The target was DNA topoisomerase IV from Flavobacteriaceae.

Target sequence: MKWKHVLFSIYTLLFLSCVRGPNRECSQYKNGEFIFKTELNGELQESTFRRFGALEIDDYNGKIDSASVKWINDCEYILKSLNPKSISEKKPLHFKILSTTDSSYTFEYGLLNAENRLIGTAVKLK

Starting nanobody (VHH), numbered sequentially along the chain: QVQLQESGGGLVQAGGSLRLSCAASGRTFGILIMAWFRQTPGKEREFVAAINWSTGKTLYADSVKGRLTISRGNAKNTVSLQMNVLKPDDTAVYYCAAFRSSSTRSLLYWGQGTQVTVSS

A model of the two together, with the target as the first chain:
């Protein structure tokens, strides 16, 4: 009977001593040149972009566009096209970095204040 | 194959003004964006201002908004940076940059830089 209480206490201590998750080091990704990768409708999509703090230059399938970047914290930013081609492109996108490595980050994104979120990976080029 | 040459830097007292200019030469067809960056020793280059060549739309860093103005210059393939109400914190080497289209991705070109020094 006392052994069951010891096992229960060990389980409780393991939950209470949850290891802090891995650090996100997002500040290293405020600037750079990246390959963006995502899967859309079962197909891999790939493009290149450069970010310079408040400016991003996106390049996908020969189409080039510029956008403003407003960092709201170290790991989240709002992106707005500077040359929108439609009403939908005028709407801001919200980006949240979910995890980082030494050379890449995984993020979620979508229209600001919308529930539909997509997942992507960006690899920083050397 | 794009050469960028900055001019107009110098020493100015706080509250003063300078006008920087950047001339692009060489293979300038397909330049989409021209921009100004600045750098102080020991720091990464900082974005200052950009102009979209096709639309004329501009973007500014928050630290310079309302004081600095990017525009197309009078000469072909030029950009200007009008710098007003200058602060000591604006002291830096200012670089012109150009983003030119290619078949699959943009190409980035840098000028040699021009020193701006703002004394108190």
């Amino acid at each position: 009977m006392k052994w069951k209480h010891v096992l229960f206490s060990i389980y409780t201590l393991l939950f209470l001593s949850c290891v802090r998750g891995p650090n996100r080091e997002c500040s290293q990704y405020k600037n750079g040149e990246f390959i963006f990768k995502t899967e859309l409708n079962g197909e891999l999509q790939e493009s290149t972009f450069r970010r310079f703090g408040a400016l991003e230059i996106d390049d996908y399938n020969g189409k080039i566009d510029s956008a403003s970047v407003k960092w709201i914290n170290d790991c989240e930013y709002i992106l707005k096209s500077l040359n929108p081609k439609s009403i939908s492109e005028k709407k801001p996108l919200h980006f949240k970095i979910l995890s980082t490595t030494d050379s890449s980050y995984t993020f979620e994104y979508g229209l600001l204040n919308a529930e539909n979120r997509l997942i992507g990976t960006a690899v920083k080029l050397k | 194959q794009v050469q960028l040459q900055e001019s107009g830097g110098g020493l100015v007292q706080a509250g003063g003004s300078l006008r920087l200019s950047c001339a692009a030469s060489g293979r300038t067809f397909g330049i989409l964006i021209m921009a100004w960056f600045r750098q102080t020793p020991g720091k990464e280059r900082e974005f200052v201002a950009a102009i979209n060549w096709s639309t004329g739309k501009t973007l500014y860093a928050d630290s310079v908004k309302g004081r600095l103005t990017i525009s197309r210059g009078n000469a072909k393939n030029t950009v200007s940076l009008q710098m007003n109400v200058l602060k000591p914190d604006d002291t830096a080497v200012y670089y012109c940059a150009a983003f030119r289209s290619s078949s699959t991705r943009s190409l980035l070109y840098w000028g040699q830089g021009t020193q701006v020094t703002v004394s108190s």

All structures and binding outcomes described here were predicted by computation, and none was measured.

The first mutant changed the binder's Leu59 to Gly, in CDR2, where the leucine had rested against the target's Leu55, Ser68 and Leu82. It was predicted to bind far worse than the starting nanobody, which remained the working design. No reliable binding arrangement emerged. Glycine has no side chain, so the replacement probably uncovered a largely hydrophobic patch and may also have loosened the binder's backbone.

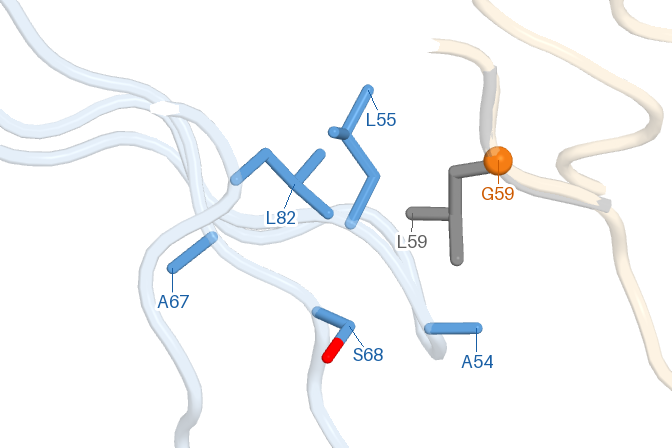
Leu59 to Gly, overlaid on the earlier pose near target Leu55, Ser68 and Leu82, with the old residue gray, the new one orange and the target's residues blue. Only one of the repeated predictions is pictured each time, with dashes for its possible hydrogen bonds; the description keeps to bonds found in a majority of the models.

The next mutant combined Lys57 to Arg in CDR2 with Ser106 to Arg in CDR3. Lys57 had only grazed target Leu82, whereas Ser106 had hydrogen-bonded to target Arg50 and Asp59 and lain against Ile64. The pair was predicted to be severely damaging, and the binder could not be placed with confidence. A long, positive side chain beside target Arg50 was a plausible cause, although the two replacements were not separated.

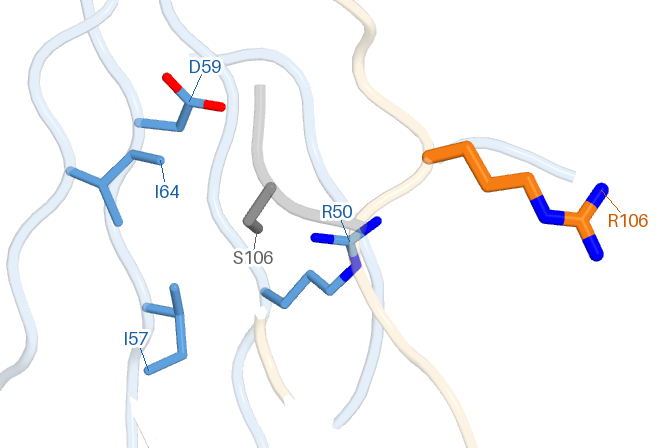
Ser106 to Arg, overlaid on the earlier pose near target Arg50, Ile57, Asp59 and Ile64.

Phe99 to Arg replaced a CDR3 ring that had sat against the target's Phe52 and Ile57. This was predicted to diminish binding sharply. The model gave no dependable complex, probably because a charged, flexible side chain was a poor substitute for a flat hydrophobic one on this nonpolar surface.

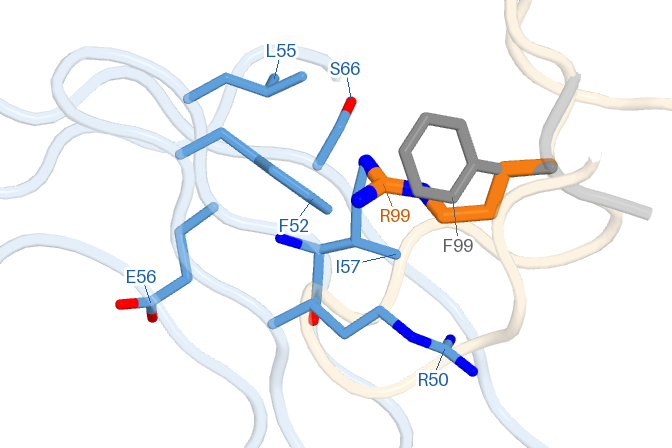
Phe99 to Arg, overlaid on the earlier pose near target Arg50, Phe52, Leu55 and Ile57.

Two CDR3 replacements followed, Ser106 to Asn and Leu108 to Phe. The serine had bonded to target Arg50 and Asp59, and the leucine had just reached target Arg50 and Phe52. This mutant was predicted to bind much worse, with no trustworthy arrangement to inspect. Asparagine can form hydrogen bonds, but it may have been too large for the serine's place, and the new ring could also have crowded the site.

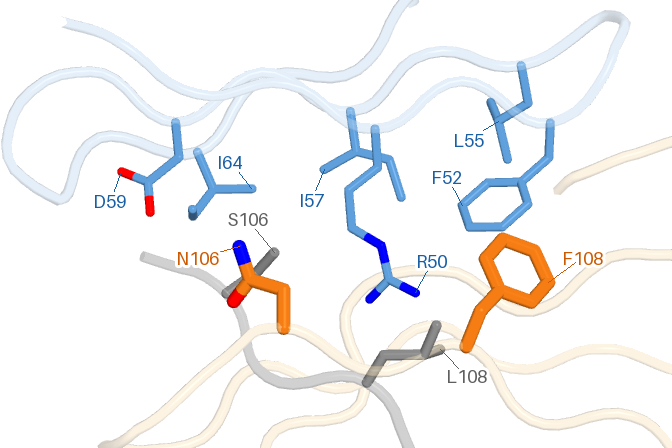
Ser106 to Asn and Leu108 to Phe, with target Arg50, Phe52, Asp59 and Ile64.

Ser54 to Asp, at a CDR2 position in faint contact with target Asn83, was paired with Ser106 to Asp, at the position bonded to target Arg50 and Asp59. Together they were predicted to be highly damaging. The binder's placement became uncertain. An aspartate at 106 might have attracted target Arg50, but repulsion from the neighbouring Asp59 may have outweighed that, and a cost at binder position 54 could not be excluded.

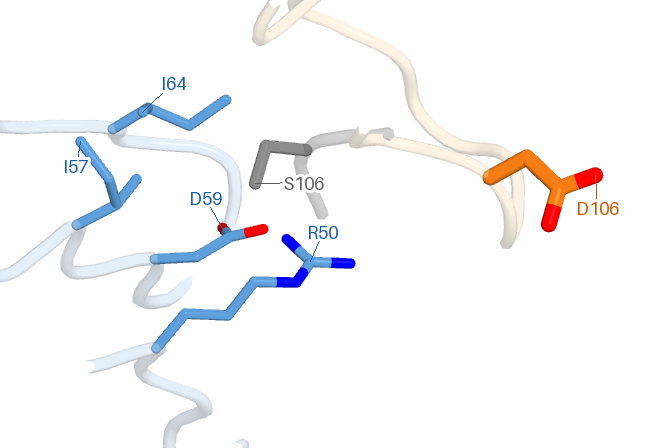
Ser106 to Asp, overlaid on the earlier pose near target Arg50, Ile57, Asp59 and Ile64.

In CDR1, Leu32 to Phe enlarged a side chain that had leaned on target Ile64. The replacement was predicted to boost binding greatly, and this mutant became the working design. The ring kept its contact with target Ile64 and also reached Ile57, probably covering the hydrophobic surface more fully. Elsewhere, binder Phe99 gained contact with target Leu55, binder Ile33 eased off target Ser66, and binder Arg105 no longer sat close to the like charge of target Arg50.

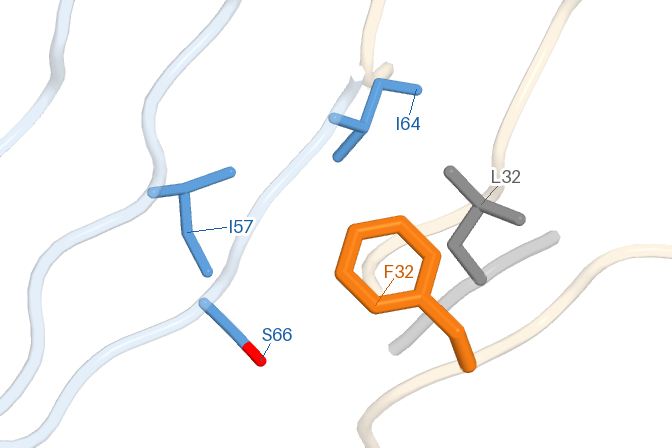
Leu32 to Phe, with target Ile57, Ile64 and Ser66.

Ser102 to Asn altered a CDR3 residue that had brushed target Ile64. It was predicted to be tolerated, with no clear gain, and was not kept. The asparagine found no lasting partner on the target, suggesting that this position contributed little. Binder Leu59 picked up a contact with target Ala54, to no evident benefit.

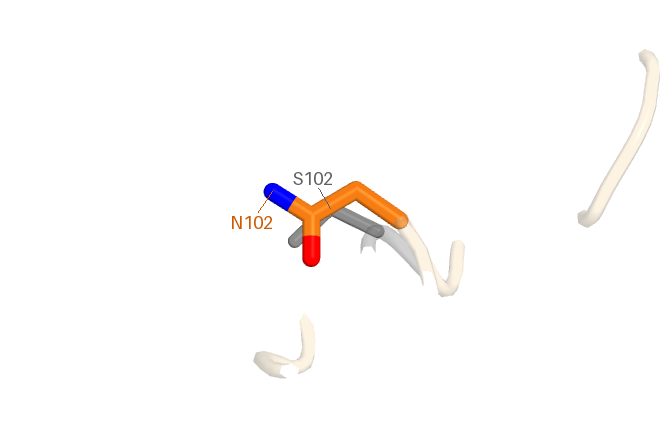
Ser102 to Asn, with no target residue near enough to be drawn.

Phe99 to Asn was then combined with Leu108 to Phe. In the working design, Phe99 had covered the target's Phe52, Leu55 and Ile57, while Leu108 had also pressed on Phe52. Predicted binding was far worse, and no credible complex was obtained. A small polar amide at 99 probably left the hydrophobic patch poorly covered. The added ring at 108 either failed to compensate or did harm of its own.

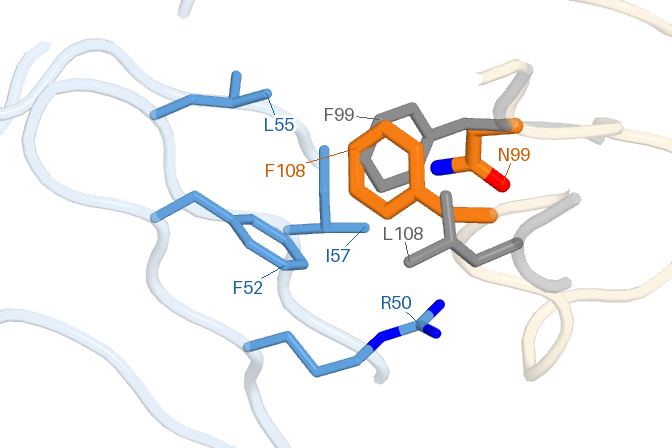
Phe99 to Asn and Leu108 to Phe, overlaid on the earlier pose near target Arg50, Phe52, Leu55 and Ile57.

Another mutant carried Phe99 to Arg and Ser106 to Asp, changing both the ring on target Phe52, Leu55 and Ile57 and the serine bonded to target Arg50 and Asp59. The combination was predicted to diminish binding drastically. The model could not settle on a placement. Both replacements had appeared in earlier unfavourable mutants, and the binder's new Phe32 apparently could not offset disturbing the hydrophobic and polar contacts together.

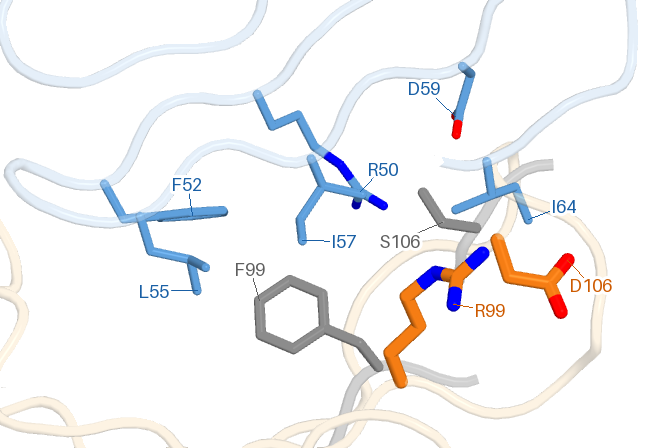
Phe99 to Arg and Ser106 to Asp, overlaid on the earlier pose near target Arg50, Phe52, Ile57 and Asp59.

Phe99 to Tyr added a hydroxyl to the ring lying on target Phe52, Leu55 and Ile57, and came with Leu107 to Met, at a CDR3 position that had skimmed target Arg50. The mutant was predicted to bind much worse. Tyr99 retained target Leu55 and Ile57 but lost Phe52, while Met107 remained marginal. Target Leu55 also lost binder Phe47 and gained binder Ile33. The hydroxyl may have unsettled a snug nonpolar fit, though the methionine's share was unknown.

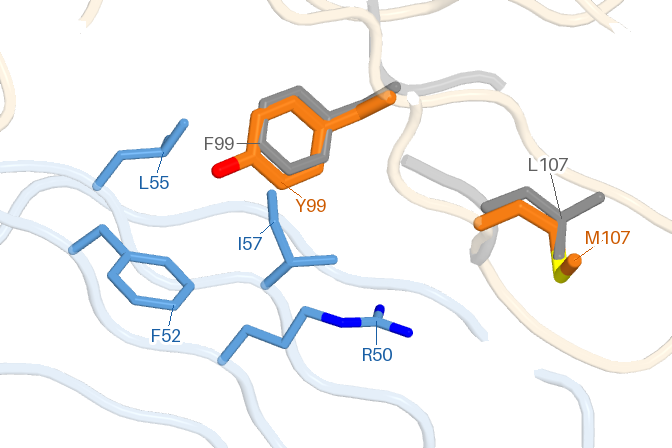
Phe99 to Tyr and Leu107 to Met, with target Arg50, Phe52, Leu55 and Ile57.

Ile33 to Val in CDR1 was tried with Asn52 to Val in CDR2. Both old residues had made only light contact, Ile33 with target Leu55, Ile57 and Ser66, and Asn52 with target Leu82. The pair was predicted to be advantageous and joined Phe32 in the working design. Val33 merely grazed target Ser66, but Val52 settled against the target loop residues Leu82 and Asn83, and binder Lys57 closed onto Leu82 as well. A nonpolar partner for that leucine was the likelier source of the gain, although neither valine was tested alone.

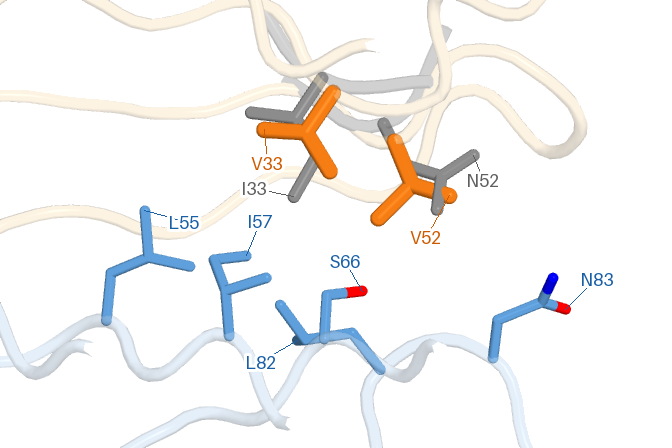
Asn52 to Val and Ile33 to Val, with target Leu55, Ile57, Ser66, Leu82 and Asn83.

Ser54 to Lys and Arg105 to Asp changed the charge at two peripheral positions. Ser54 had just reached target Asn83. Arg105 in CDR3, originally salt-bridged to target Glu33, by now only brushed target Asp59 and Ile64. The replacements were predicted to diminish binding. Lys54 held no stable contact, Asp105 stayed near target Asp59, and binder Ser106 lost a hydrogen bond to that residue. Repulsion between the two aspartates may have disturbed this polar site.

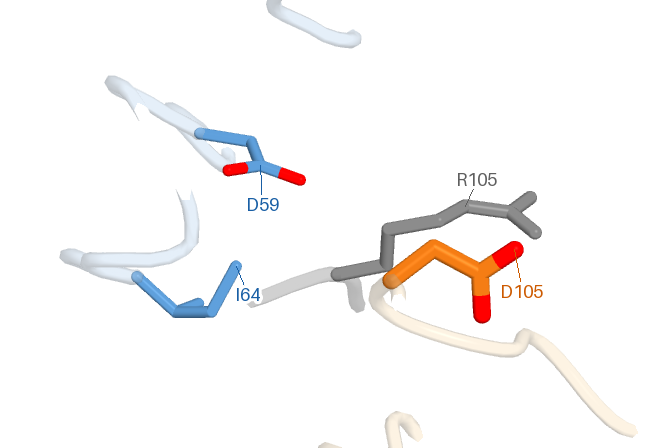
Arg105 to Asp, with target Asp59 and Ile64.

Within CDR3, Ser103 to Val was paired with Leu108 to Phe. Ser103 had lacked a consistent partner, while Leu108 had rested on target Phe52. This mutant was predicted to bind worse. Val103 made glancing contact with target Gly62, and Phe108 lay against target Arg50 instead of Phe52. The ring may have fitted the leucine's space poorly, which would agree with the other mutants that carried it, though each had a second replacement.

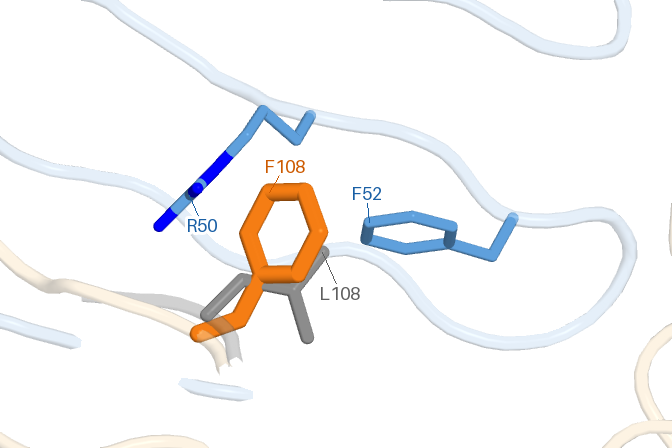
Leu108 to Phe, with target Arg50 and Phe52.

In CDR2, Thr55 to Asn and Lys57 to Asn replaced a threonine at the fringe of target Asn83 and a lysine lying along target Leu82. They were predicted to be tolerated, leaving binding about the same, and the working design stood. Both asparagines hydrogen-bonded to the backbone of target Leu82, and Asn55 also bonded to target Asn83. These bonds may only have repaid the cost of displacing water and giving up the lysine's packing.

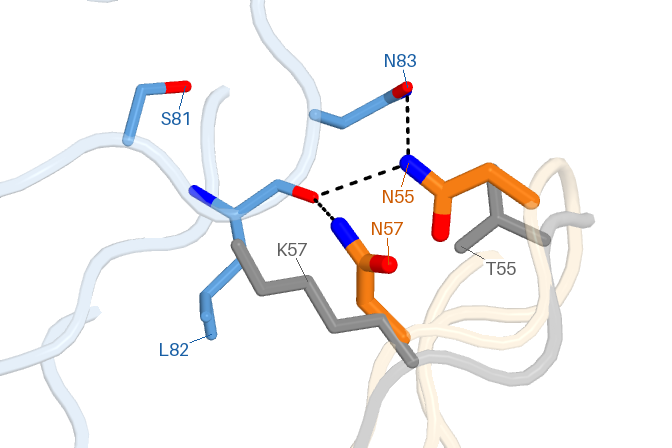
Thr55 to Asn and Lys57 to Asn, with target Ser81, Leu82 and Asn83.

Ser101 to Arg and Arg105 to Lys came next, both in CDR3. Each old residue had lightly touched target Ile64, and Arg105 had also skirted target Asp59. Predicted binding was essentially unchanged, and neither was carried forward. Arg101 lay more fully against target Ile64, while Lys105 kept the faint contacts of its predecessor. The added packing was perhaps too peripheral to matter.

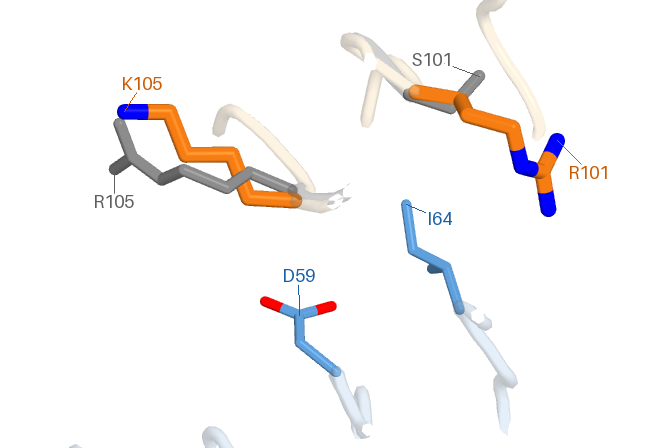
Arg105 to Lys and Ser101 to Arg, with target Asp59 and Ile64.

Ser101 to Arg was also made alone, again replacing the serine at the edge of target Ile64. The mutant was predicted to bind about as well as the working design and was set aside. The arginine again rested on that isoleucine, but restraining such a flexible side chain may have cost as much as the contact supplied.

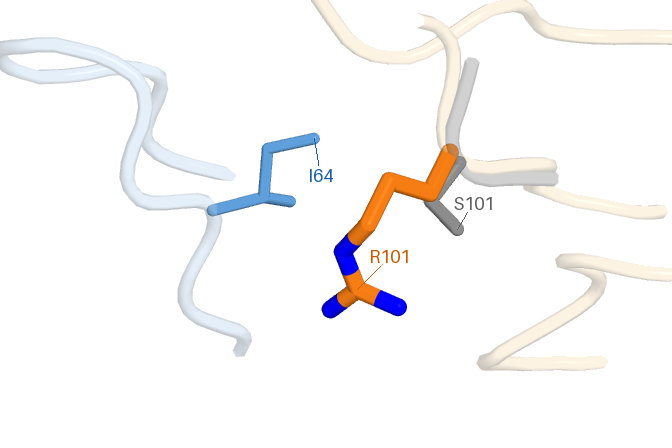
Ser101 to Arg, with target Ile64.

Ser54 to Pro, at the position bordering target Asn83, was combined with Phe99 to Tyr, at the position covering target Phe52, Leu55 and Ile57. The pair was predicted to be damaging. Pro54 had no persistent contact, and Tyr99 again lost target Phe52. Binder Leu108 also shifted from target Phe52 to Arg50, while binder Phe47 and Leu59 gained contacts with target Gly53 and Leu82, respectively. Losing the same contact in both tyrosine mutants pointed to the hydroxyl, although proline could also have strained CDR2.

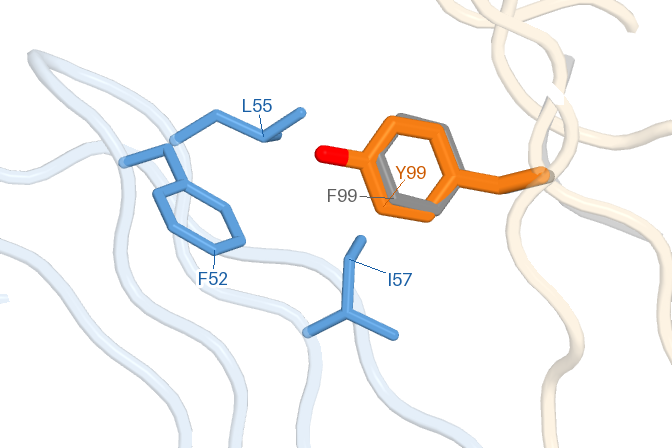
Phe99 to Tyr, with target Phe52, Leu55 and Ile57.

Arg105 to Lys, on its own, preserved the positive charge of a residue in slight contact with target Asp59 and Ile64. It was predicted to be neutral and was not adopted. The lysine made the same light contacts, and binder Leu59 gained packing against target Leu82. Either basic side chain seemed to serve here.

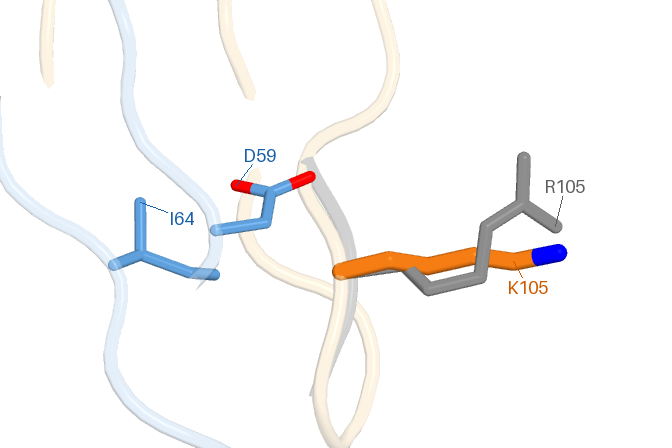
Arg105 to Lys, with target Asp59 and Ile64.

The best design overall carried Leu32 to Phe, Ile33 to Val and Asn52 to Val. It was predicted to bind far better than the starting nanobody, and its interface was modelled with confidence.

Final sequence: QVQLQESGGGLVQAGGSLRLSCAASGRTFGIFVMAWFRQTPGKEREFVAAIVWSTGKTLYADSVKGRLTISRGNAKNTVSLQMNVLKPDDTAVYYCAAFRSSSTRSLLYWGQGTQVTVSS

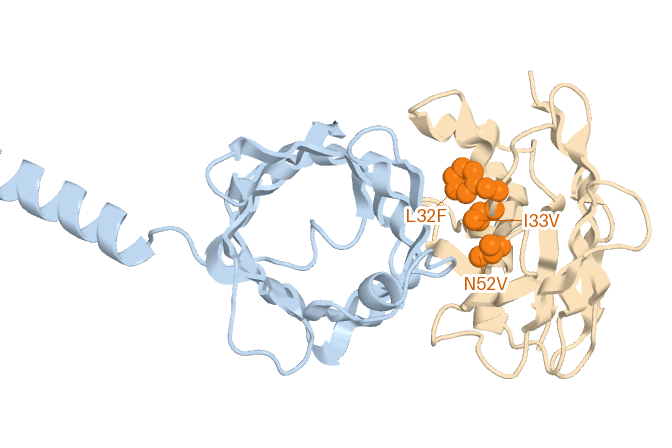
The whole final complex, with the target pale blue, the binder pale orange and the side chains that differ from the start shown as orange spheres.

The predictions favoured close hydrophobic coverage of the target's strand residues Phe52, Leu55, Ile57 and Ile64. The binder supplied it through Phe99 and Leu108 in CDR3, Phe37 and Phe47 in the framework, and Phe32 in CDR1, whose ring gave the clearest single gain. In CDR2, they favoured leucine at 59 against target Leu55 and Ser68, and probably a compact nonpolar residue at 52 against target Leu82 and Asn83. The main polar contacts came from the binder's small Ser106, hydrogen-bonded to target Arg50 and Asp59, and its Asp62, salt-bridged to target Lys70. The framework positions were never varied, so their importance was inferred from contacts alone.

The predictions argued most directly against glycine at binder position 59 and arginine at 99. Every mutant with asparagine or tyrosine at 99, a larger residue at 106, phenylalanine at 108 or aspartate at 105 was also predicted to bind worse, though that evidence came from paired replacements. Extra hydrogen bonds from positions 55 and 57, and longer polar side chains at 101 and 102, were tolerated without predicted benefit. Overall, the predictions favoured extending nonpolar contact while leaving the binder's Leu59, Phe99 and Ser106 in place.